Side-chain changes in a three-helix minibinder against a Bacteroidia phosphotyrosine phosphatase domain

The target site is chemically divided. Much of it is a helix rich in acidic side chains, which favors a positively charged partner, but the same helix also offers a small nonpolar patch, a few basic residues and, toward its end, a cluster of aromatic rings. Nearby loops and a strand add polar groups and exposed backbone. A binder must therefore balance charge against the acids while still burying enough nonpolar surface to hold its place. The target is a phosphotyrosine protein phosphatase I domain-containing protein from Bacteroidia, and the binder is a minibinder of 85 residues. All effects described here are read from computer-predicted structures and judged at the interface between the two chains; none is measured.

Target sequence: MILCIIYLRQNQLILKPKMKILFLSLRNCCRSQIAEAILKHIEPNLEIYSAGIDPAPEINPVVFEIMKEAGIPVNEKKPSAFTEIAGLEFDYLITVGDSTIEEFKIPPLKYKQKIHLGFHNPFKNQKDIHKIKESCREIRDEIMVELDYFSHHYIQPTKAR

Starting binder sequence: NKEDDKIIKKLRKKKEELIKELSEAFKKNDPIEILILTIKIGTKRIAILLLRFRNGEVEEDDIINALERFARLLIFALYRVIDSQ

Modelled complex:
Amino acid sequence: MILCIIYLRQNQLILKPKMKILFLSLRNCCRSQIAEAILKHIEPNLEIYSAGIDPAPEINPVVFEIMKEAGIPVNEKKPSAFTEIAGLEFDYLITVGDSTIEEFKIPPLKYKQKIHLGFHNPFKNQKDIHKIKESCREIRDEIMVELDYFSHHYIQPTKAR
Amino acid sequence: NKEDDKIIKKLRKKKEELIKELSEAFKKNDPIEILILTIKIGTKRIAILLLRFRNGEVEEDDIINALERFARLLIFALYRVIDSQ
Repeated sequence: MILCIIYLRQNQLILKPKMKILFLSLRNCCRSQIAEAILKHIEPNLEIYSAGIDPAPEINPVVFEIMKEAGIPVNEKKPSAFTEIAGLEFDYLITVGDSTIEEFKIPPLKYKQKIHLGFHNPFKNQKDIHKIKESCREIRDEIMVELDYFSHHYIQPTKAR
Repeated sequence: NKEDDKIIKKLRKKKEELIKELSEAFKKNDPIEILILTIKIGTKRIAILLLRFRNGEVEEDDIINALERFARLLIFALYRVIDSQ
């Protein structure tokens, strides 16, 4: 009887759907790509996505450089439109933009909870590539702090010892 | 200003070290250390943004947003201390 109960609990844990998290931004070419990559690194067993309202044609090359410096891999796929994942239901929708108020209207997506993370735009009023890279490094580091808090506040308390 | 750029570089390096310590403090579940590190990291981020604002690299709204985020993280850190008893 005890072994049967332990077996059923293990099978319930194996069969339980993974938490789904979406990082949503306007272009999906910089800040949301960084966030997706960082959270995948911290929480490799979750289903983590990013998408754009109006996706750029490519991930900004600076993302690959600064994330390599941190030892965090970034997939070399193109930015994704939100329509590609609109059929999924997310446990968390994390919007990524410049302010505490979203700079864009949230499209029709299914989610249980929404959180906004505001970060400055590293390309706004700046053309010096070295200054842009330093700003992107700052954003990477700020996202690391926020996602450490997110992971340990919302995700890790639900895990078994 | 070139002197400001040197100060910013030093602050960034120290902040990077503190962020690694914060990650370890989370693994140890040490809520007081998490709170202290959150303060140290947040103050250095605000200092960096103030210098960049003086240099015309960021806007006032960027500083306001950073302060609001700092306050939210402090509230989370304080709740972890309270919950730890």

On the target, the acidic residues are Glu134, Glu138, Asp141, Glu142, Glu146 and Asp148, with Lys131 and Arg140 as basic exceptions. Met144 and Val145 form the nonpolar patch, and Tyr149, His152 and His153 the aromatic cluster. In the starting binder, Arg12, Arg52, Arg69 and Arg72 form salt bridges with the acids, while Phe26, Ile34, Leu73 and Phe76 lie against Tyr149. Each step below is compared with the working design, meaning the best design so far.

The first step makes the change Ala77Lys. Ala77 sits on binder helix 3, where it makes only light contact with target Tyr149. The change is predicted to be strongly deleterious, and the working design stays as it is. The model no longer places the binder dependably, so there are no new contacts to read. A likely reason is that a long, charged side chain suits this nonpolar, aromatic neighborhood poorly.

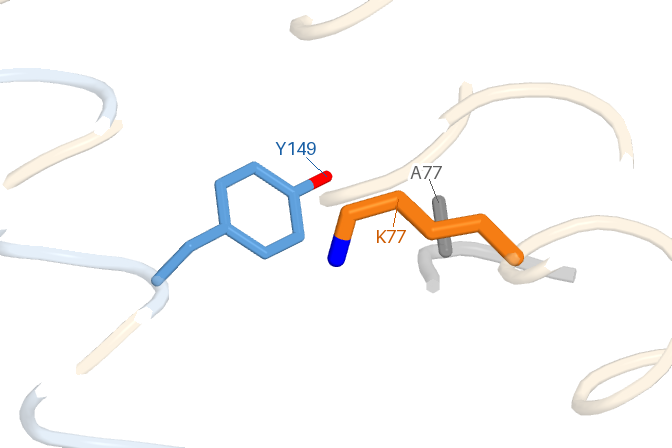
Ala77Lys beside target Tyr149, with the old side chain in gray, the new one in orange and the target residue in blue. In every panel, a dashed line is a polar contact in that particular model; only those that persist from model to model count as bonds in the text.

The next change is Arg45Pro, on binder helix 2. Arg45 lies against target Glu142, an oppositely charged neighbor. With proline here, the design is predicted to bind far more weakly, and the change is dropped. Again no dependable placement emerges. Proline generally disrupts helices, and it also removes the positive charge facing Glu142; either effect could contribute.

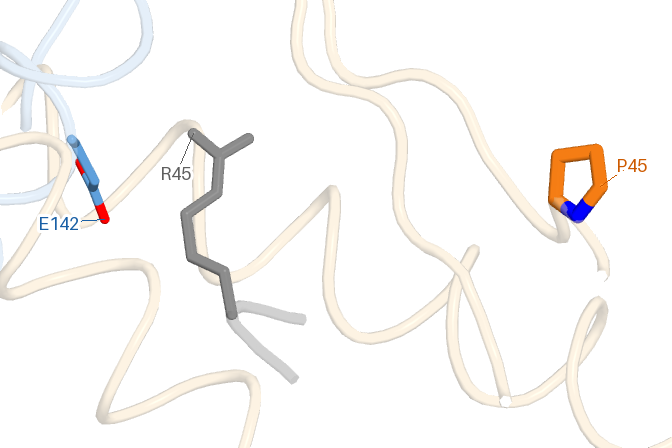
Arg45Pro beside target Glu142.

Ile19Met + Glu68Ile come together in the following step. Ile19, on helix 1, contacts target Asp141 and Val145; Glu68, on helix 3, lightly touches target Thr100. The pair is predicted to be harmful, and neither change is kept. Yet Met19 still contacts Asp141 and Val145 and adds Met144, while Ile68 settles against Thr100. Elsewhere binder Leu22 loses Val145 and Thr38 gains contact with Tyr149. These contacts do not explain the weaker result, and the two changes cannot be separated.

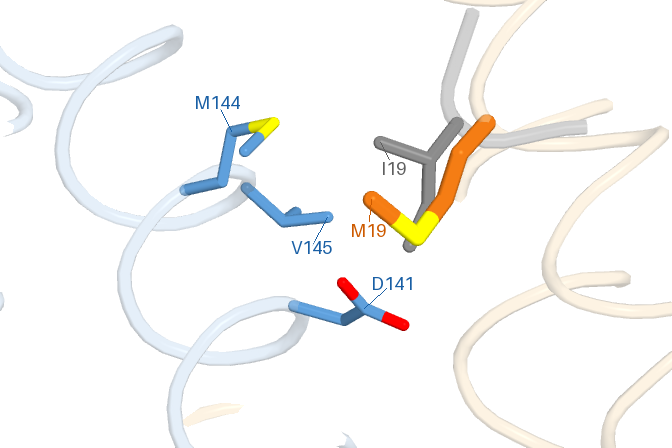
Ile19Met beside target Asp141, Met144 and Val145.

Arg80Ile alters the far end of helix 3, where the Arg80 side chain hydrogen-bonds to the backbone of target His152. The modelled interaction gets stronger, and Ile80 enters the working design. The new side chain gives up that hydrogen bond and lies against Tyr149 and His152. Binder Lys15 also gains a salt bridge with target Asp141, while Leu73 loses its contact with Glu146. A nonpolar side chain probably suits this aromatic surface better than a charged one.

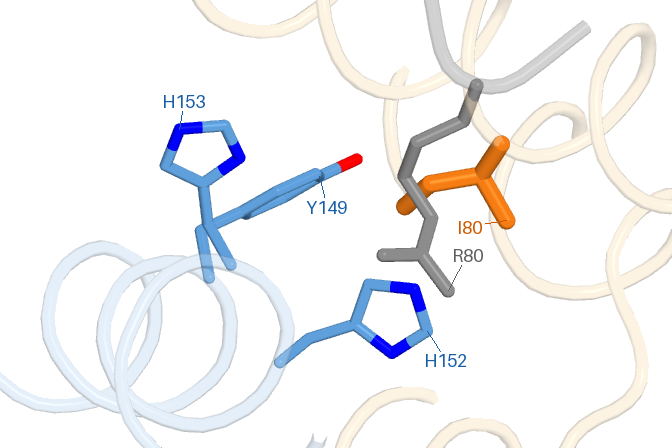
Arg80Ile beside target Tyr149, His152 and His153.

The next step combines Phe26Leu + Arg69Tyr. Phe26, on helix 1, contacts target Asp148, Tyr149 and His152. Arg69, on helix 3, hydrogen-bonds through its side chain to the Gly118 backbone, rests against Phe119 and Glu146, and forms a salt bridge with Glu146. Together the changes are predicted to be deleterious, and the working design is unchanged. Leu26 loses Tyr149. Tyr69 contacts Thr100, Leu117 and Gly118 and hydrogen-bonds to the backbone of His116 and Gly118, but has no charge to pair with Glu146. Ile80 and Ala77 also lose Tyr149. Less aromatic contact and a missing salt bridge may both matter; the pair does not show which weighs more.

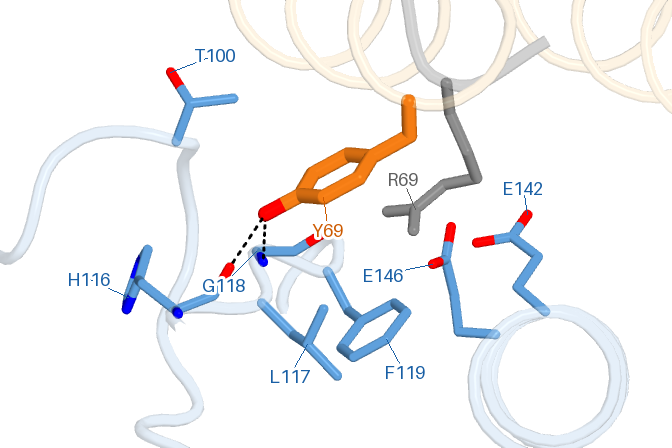
Arg69Tyr beside target Thr100, His116, Leu117, Gly118, Phe119, Glu142 and Glu146.

Ile19Leu + Ile80Gly follow. In the working design Ile19 contacts target Asp141, Met144 and Val145, and Ile80 covers Tyr149 and His152. The double change is predicted to bind more weakly, so both isoleucines remain. Leu19 keeps only Asp141, and Gly80 has no lasting contact with the target. Lost nonpolar contact at both positions is a plausible cause, though the share due to each is unknown.

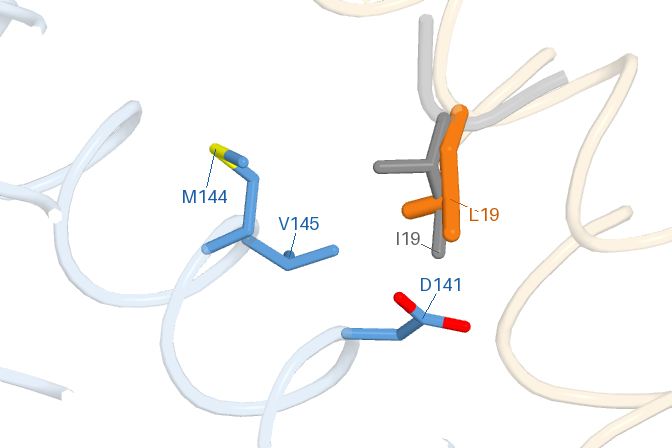
Ile19Leu beside target Asp141, Met144 and Val145.

Glu68Gln replaces a charged side chain on helix 3 with a neutral one of similar size. Glu68 only grazes target Thr100. The change is predicted to be neutral, and the working design keeps Glu68. Gln68 touches Thr100 just as lightly, while the salt bridge between binder Lys15 and target Asp141 disappears. With so little contact before or after, the charge at position 68 probably matters little.

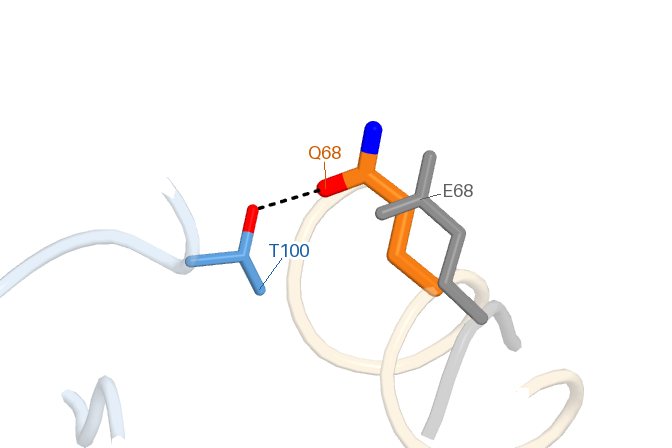
Glu68Gln beside target Thr100.

In Ser23Lys, the altered residue lies on helix 1 and forms a hydrogen bond with target Asp148. The change is predicted to be harmful, and Ser23 stays. Although lysine carries a charge opposite to that of aspartate, Lys23 merely grazes Met144 and Asp148 and forms no salt bridge; Lys15 also loses its bridge to Asp141. The added positive charge apparently does not repay the lost hydrogen bond.

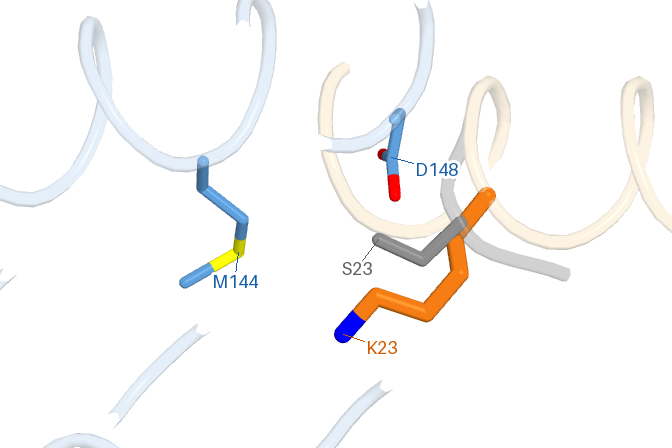
Ser23Lys beside target Met144 and Asp148.

Ser23Asn + Phe26Tyr alter two neighboring contacts on helix 1: the hydrogen bond from Ser23 to target Asp148, and the contact of Phe26 with Asp148, Tyr149 and His152. The pair is predicted to be highly deleterious, and neither change is carried forward. Asn23 only skims Met144 and Asp148, and Tyr26 no longer reaches Tyr149. Elsewhere Lys15 exchanges Asp141 for Glu138 and Glu142, Arg12 loses Glu134, and Asn65 gains a hydrogen bond to the Gly118 backbone. The loss of both the Asp148 hydrogen bond and the Tyr149 contact may outweigh these gains, but the two changes are not tested apart.

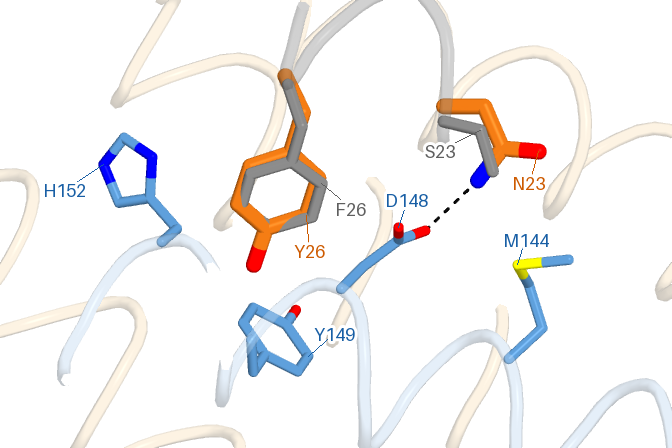
Ser23Asn and Phe26Tyr beside target Met144, Asp148, Tyr149 and His152.

Glu16Asp + Ile34Ser come next. Glu16, on helix 1, forms a salt bridge with target Arg140 although its negative charge also sits near that of Asp141; Ile34, on helix 2, contacts Tyr149. The combination is predicted to bind far more weakly and is set aside. Asp16, which is shorter, loses Arg140 but remains near Asp141. Ser34 hydrogen-bonds to Tyr149 through its own backbone. Binder Thr38 and Ile41 gain contacts with Tyr149 and Val145, while Arg72 loses its bridge to Glu146 and Ile80 loses His152. Unbalanced negative charge at position 16 and reduced nonpolar surface at 34 are both possible causes.

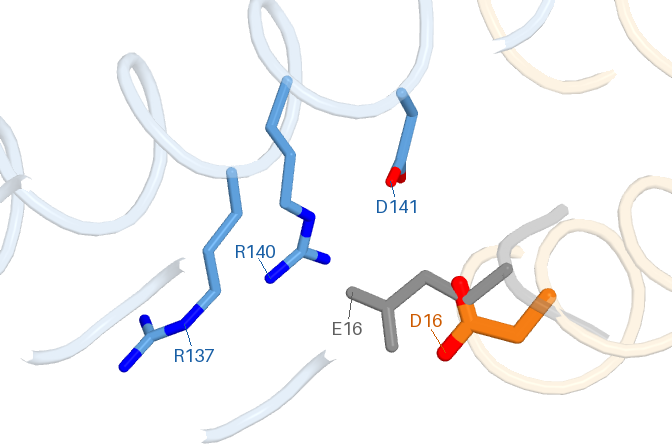
Glu16Asp beside target Arg137, Arg140 and Asp141.

Asp62Glu + Phe76Asp both fall on helix 3. Asp62 hydrogen-bonds to target His120, and Phe76 lies against Tyr149. The pair is predicted to be beneficial, and both changes join the working design. Glu62 keeps the hydrogen bond and adds contact with His120, despite sitting near the like charge of Glu138. Asp76 still contacts Tyr149, and Ile80 gains His153. The longer side chain at 62 may cover His120 better, but the benefit cannot be assigned to either change alone.

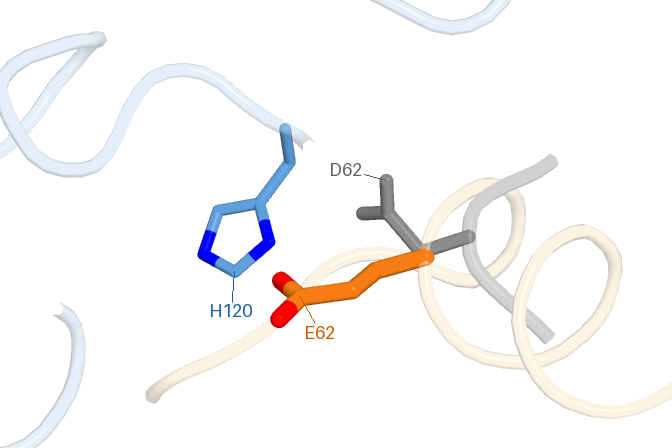
Asp62Glu beside target His120.

Leu73Ala shortens a nonpolar side chain on helix 3 that rests against target Tyr149. The modelled interaction becomes much weaker, and Leu73 is retained. Ala73 makes only slight contact with Tyr149, and the salt bridge between neighboring Arg72 and Glu146 is lost. The smaller side chain probably leaves too little nonpolar surface against the ring.

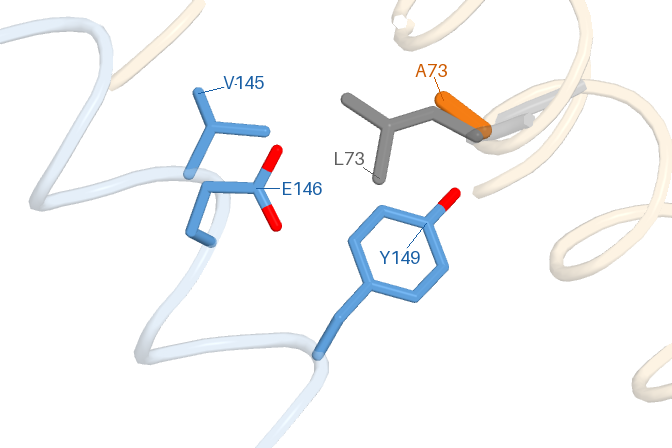
Leu73Ala beside target Val145, Glu146 and Tyr149.

Arg69Trp returns to a helix 3 position whose arginine hydrogen-bonds to the Gly118 backbone, lies against Phe119 and bridges to Glu142 and Glu146. This change is predicted to make little difference, and Arg69 stays in the working design. Trp69 keeps only a hydrogen bond to Glu146. Arg52 loses Ser135 and Glu138, while Arg12 gains contact with Glu138 and Lys15 bridges to Glu138 instead of Asp141. The contacts alone do not explain why such losses cost so little.

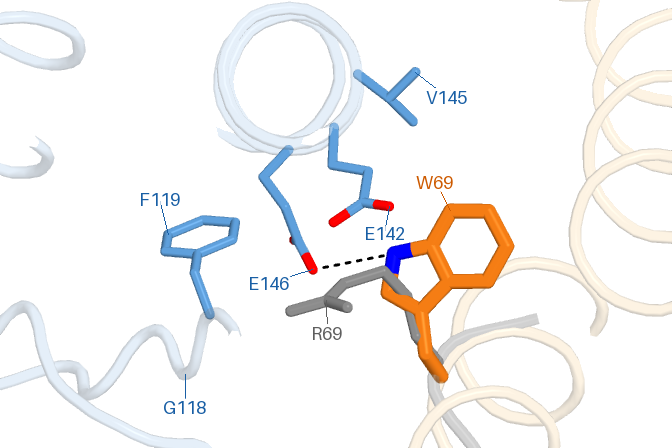
Arg69Trp beside target Gly118, Phe119, Glu142, Val145 and Glu146.

Glu57Asp shortens an acidic side chain in a binder loop, where Glu57 contacts target Lys131 and forms a salt bridge with it. The change is predicted to be neutral, so the working design keeps Glu57. Asp57 preserves both interactions. Other contacts shift: Lys15 bridges to Glu138, Ile48 touches Glu138 and Asp76 hydrogen-bonds to His153, while Arg52 loses Glu138 and Glu62 loses its hydrogen bond to His120. Either acid appears able to satisfy the lysine.

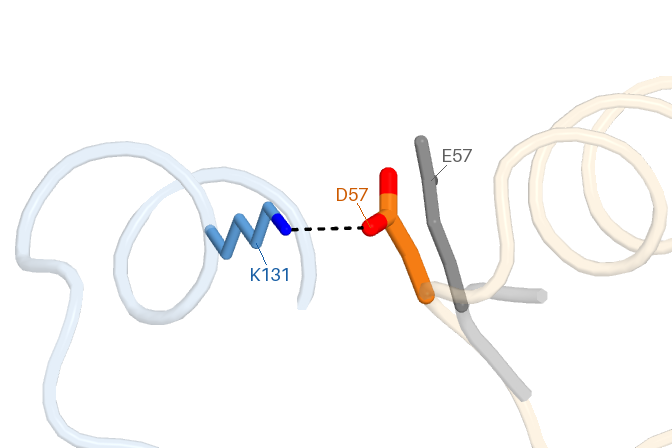
Glu57Asp beside target Lys131.

Ile19Val + Phe70Asn pair a contact residue on helix 1 with a helix 3 residue that has no lasting contact with the target. Ile19 lies against target Asp141, Met144 and Val145. The two changes together are predicted to be helpful, and both are carried forward. Val19 keeps all three contacts, and Asn70, like Phe70, makes none. Asp5 gains a salt bridge with Lys131, and Arg12 and Lys15 settle against Glu138; in exchange, Arg12 loses its bridge to Glu134, Lys15 its bridge to Asp141 and Arg52 its hydrogen bond to Ser135. The added contacts around Glu138 and Lys131 may help, but how much each change contributes is unresolved.

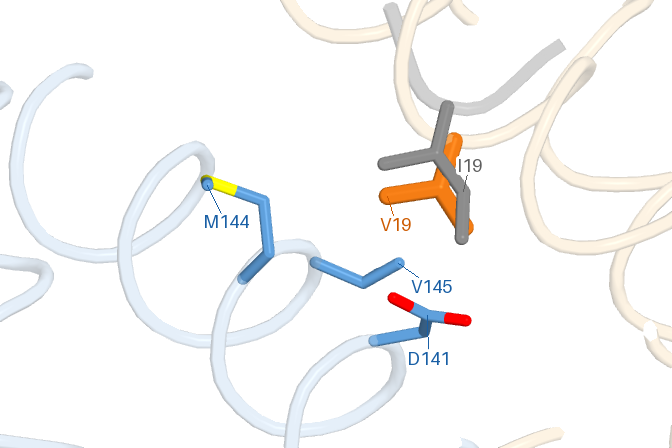
Ile19Val beside target Asp141, Met144 and Val145.

The best design overall is this last working design, which carries Ile19Val, Asp62Glu, Phe70Asn, Phe76Asp and Arg80Ile. It is predicted to bind much more tightly than the starting binder, and its modelled placement is a confident one.

Final binder sequence: NKEDDKIIKKLRKKKEELVKELSEAFKKNDPIEILILTIKIGTKRIAILLLRFRNGEVEEDEIINALERNARLLIDALYIVIDSQ

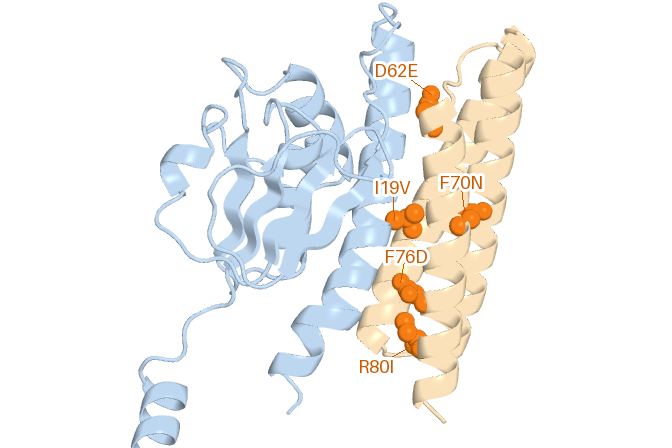
The whole final complex, with the target in pale blue, the binder in pale orange and the side chains that differ from the start as orange spheres.

Taken together, the predictions favor a binder that matches each part of this site separately. Around target Tyr149, His152 and His153, they favor nonpolar side chains: leucine at binder position 73, where alanine alone is very harmful, and isoleucine at 80, where it improves on arginine. Position 77 should stay small and uncharged rather than become lysine. Phenylalanine at 26 is the safer choice, since leucine and tyrosine appear only in weaker pairs. The favorable pair containing Asp76 shows that an acid can be tolerated at the edge of this cluster, without proving that it helps.

Against target Met144 and Val145, position 19 wants a compact nonpolar residue. Valine appears in a favorable pair, and methionine and leucine in unfavorable ones, so this preference remains tentative. Serine at 23 is worth keeping for its hydrogen bond to Asp148; lysine is worse there despite its opposite charge.

Along the acidic helix, basic residues at 12, 15, 45 and 72 supply matching charge in the final model, and proline at 45 is to be avoided. Arginine at 69 makes many contacts, yet tryptophan is predicted to do about as well. Acids belong near the basic exceptions: glutamate or aspartate at 57 for Lys131, and probably glutamate at 16 for Arg140. Glutamate at 62 suits His120, though its benefit is seen only alongside Phe76Asp. The charge at 68 seems unimportant. The broader lesson is to place charge where it finds a partner, and to protect the nonpolar contacts around Tyr149.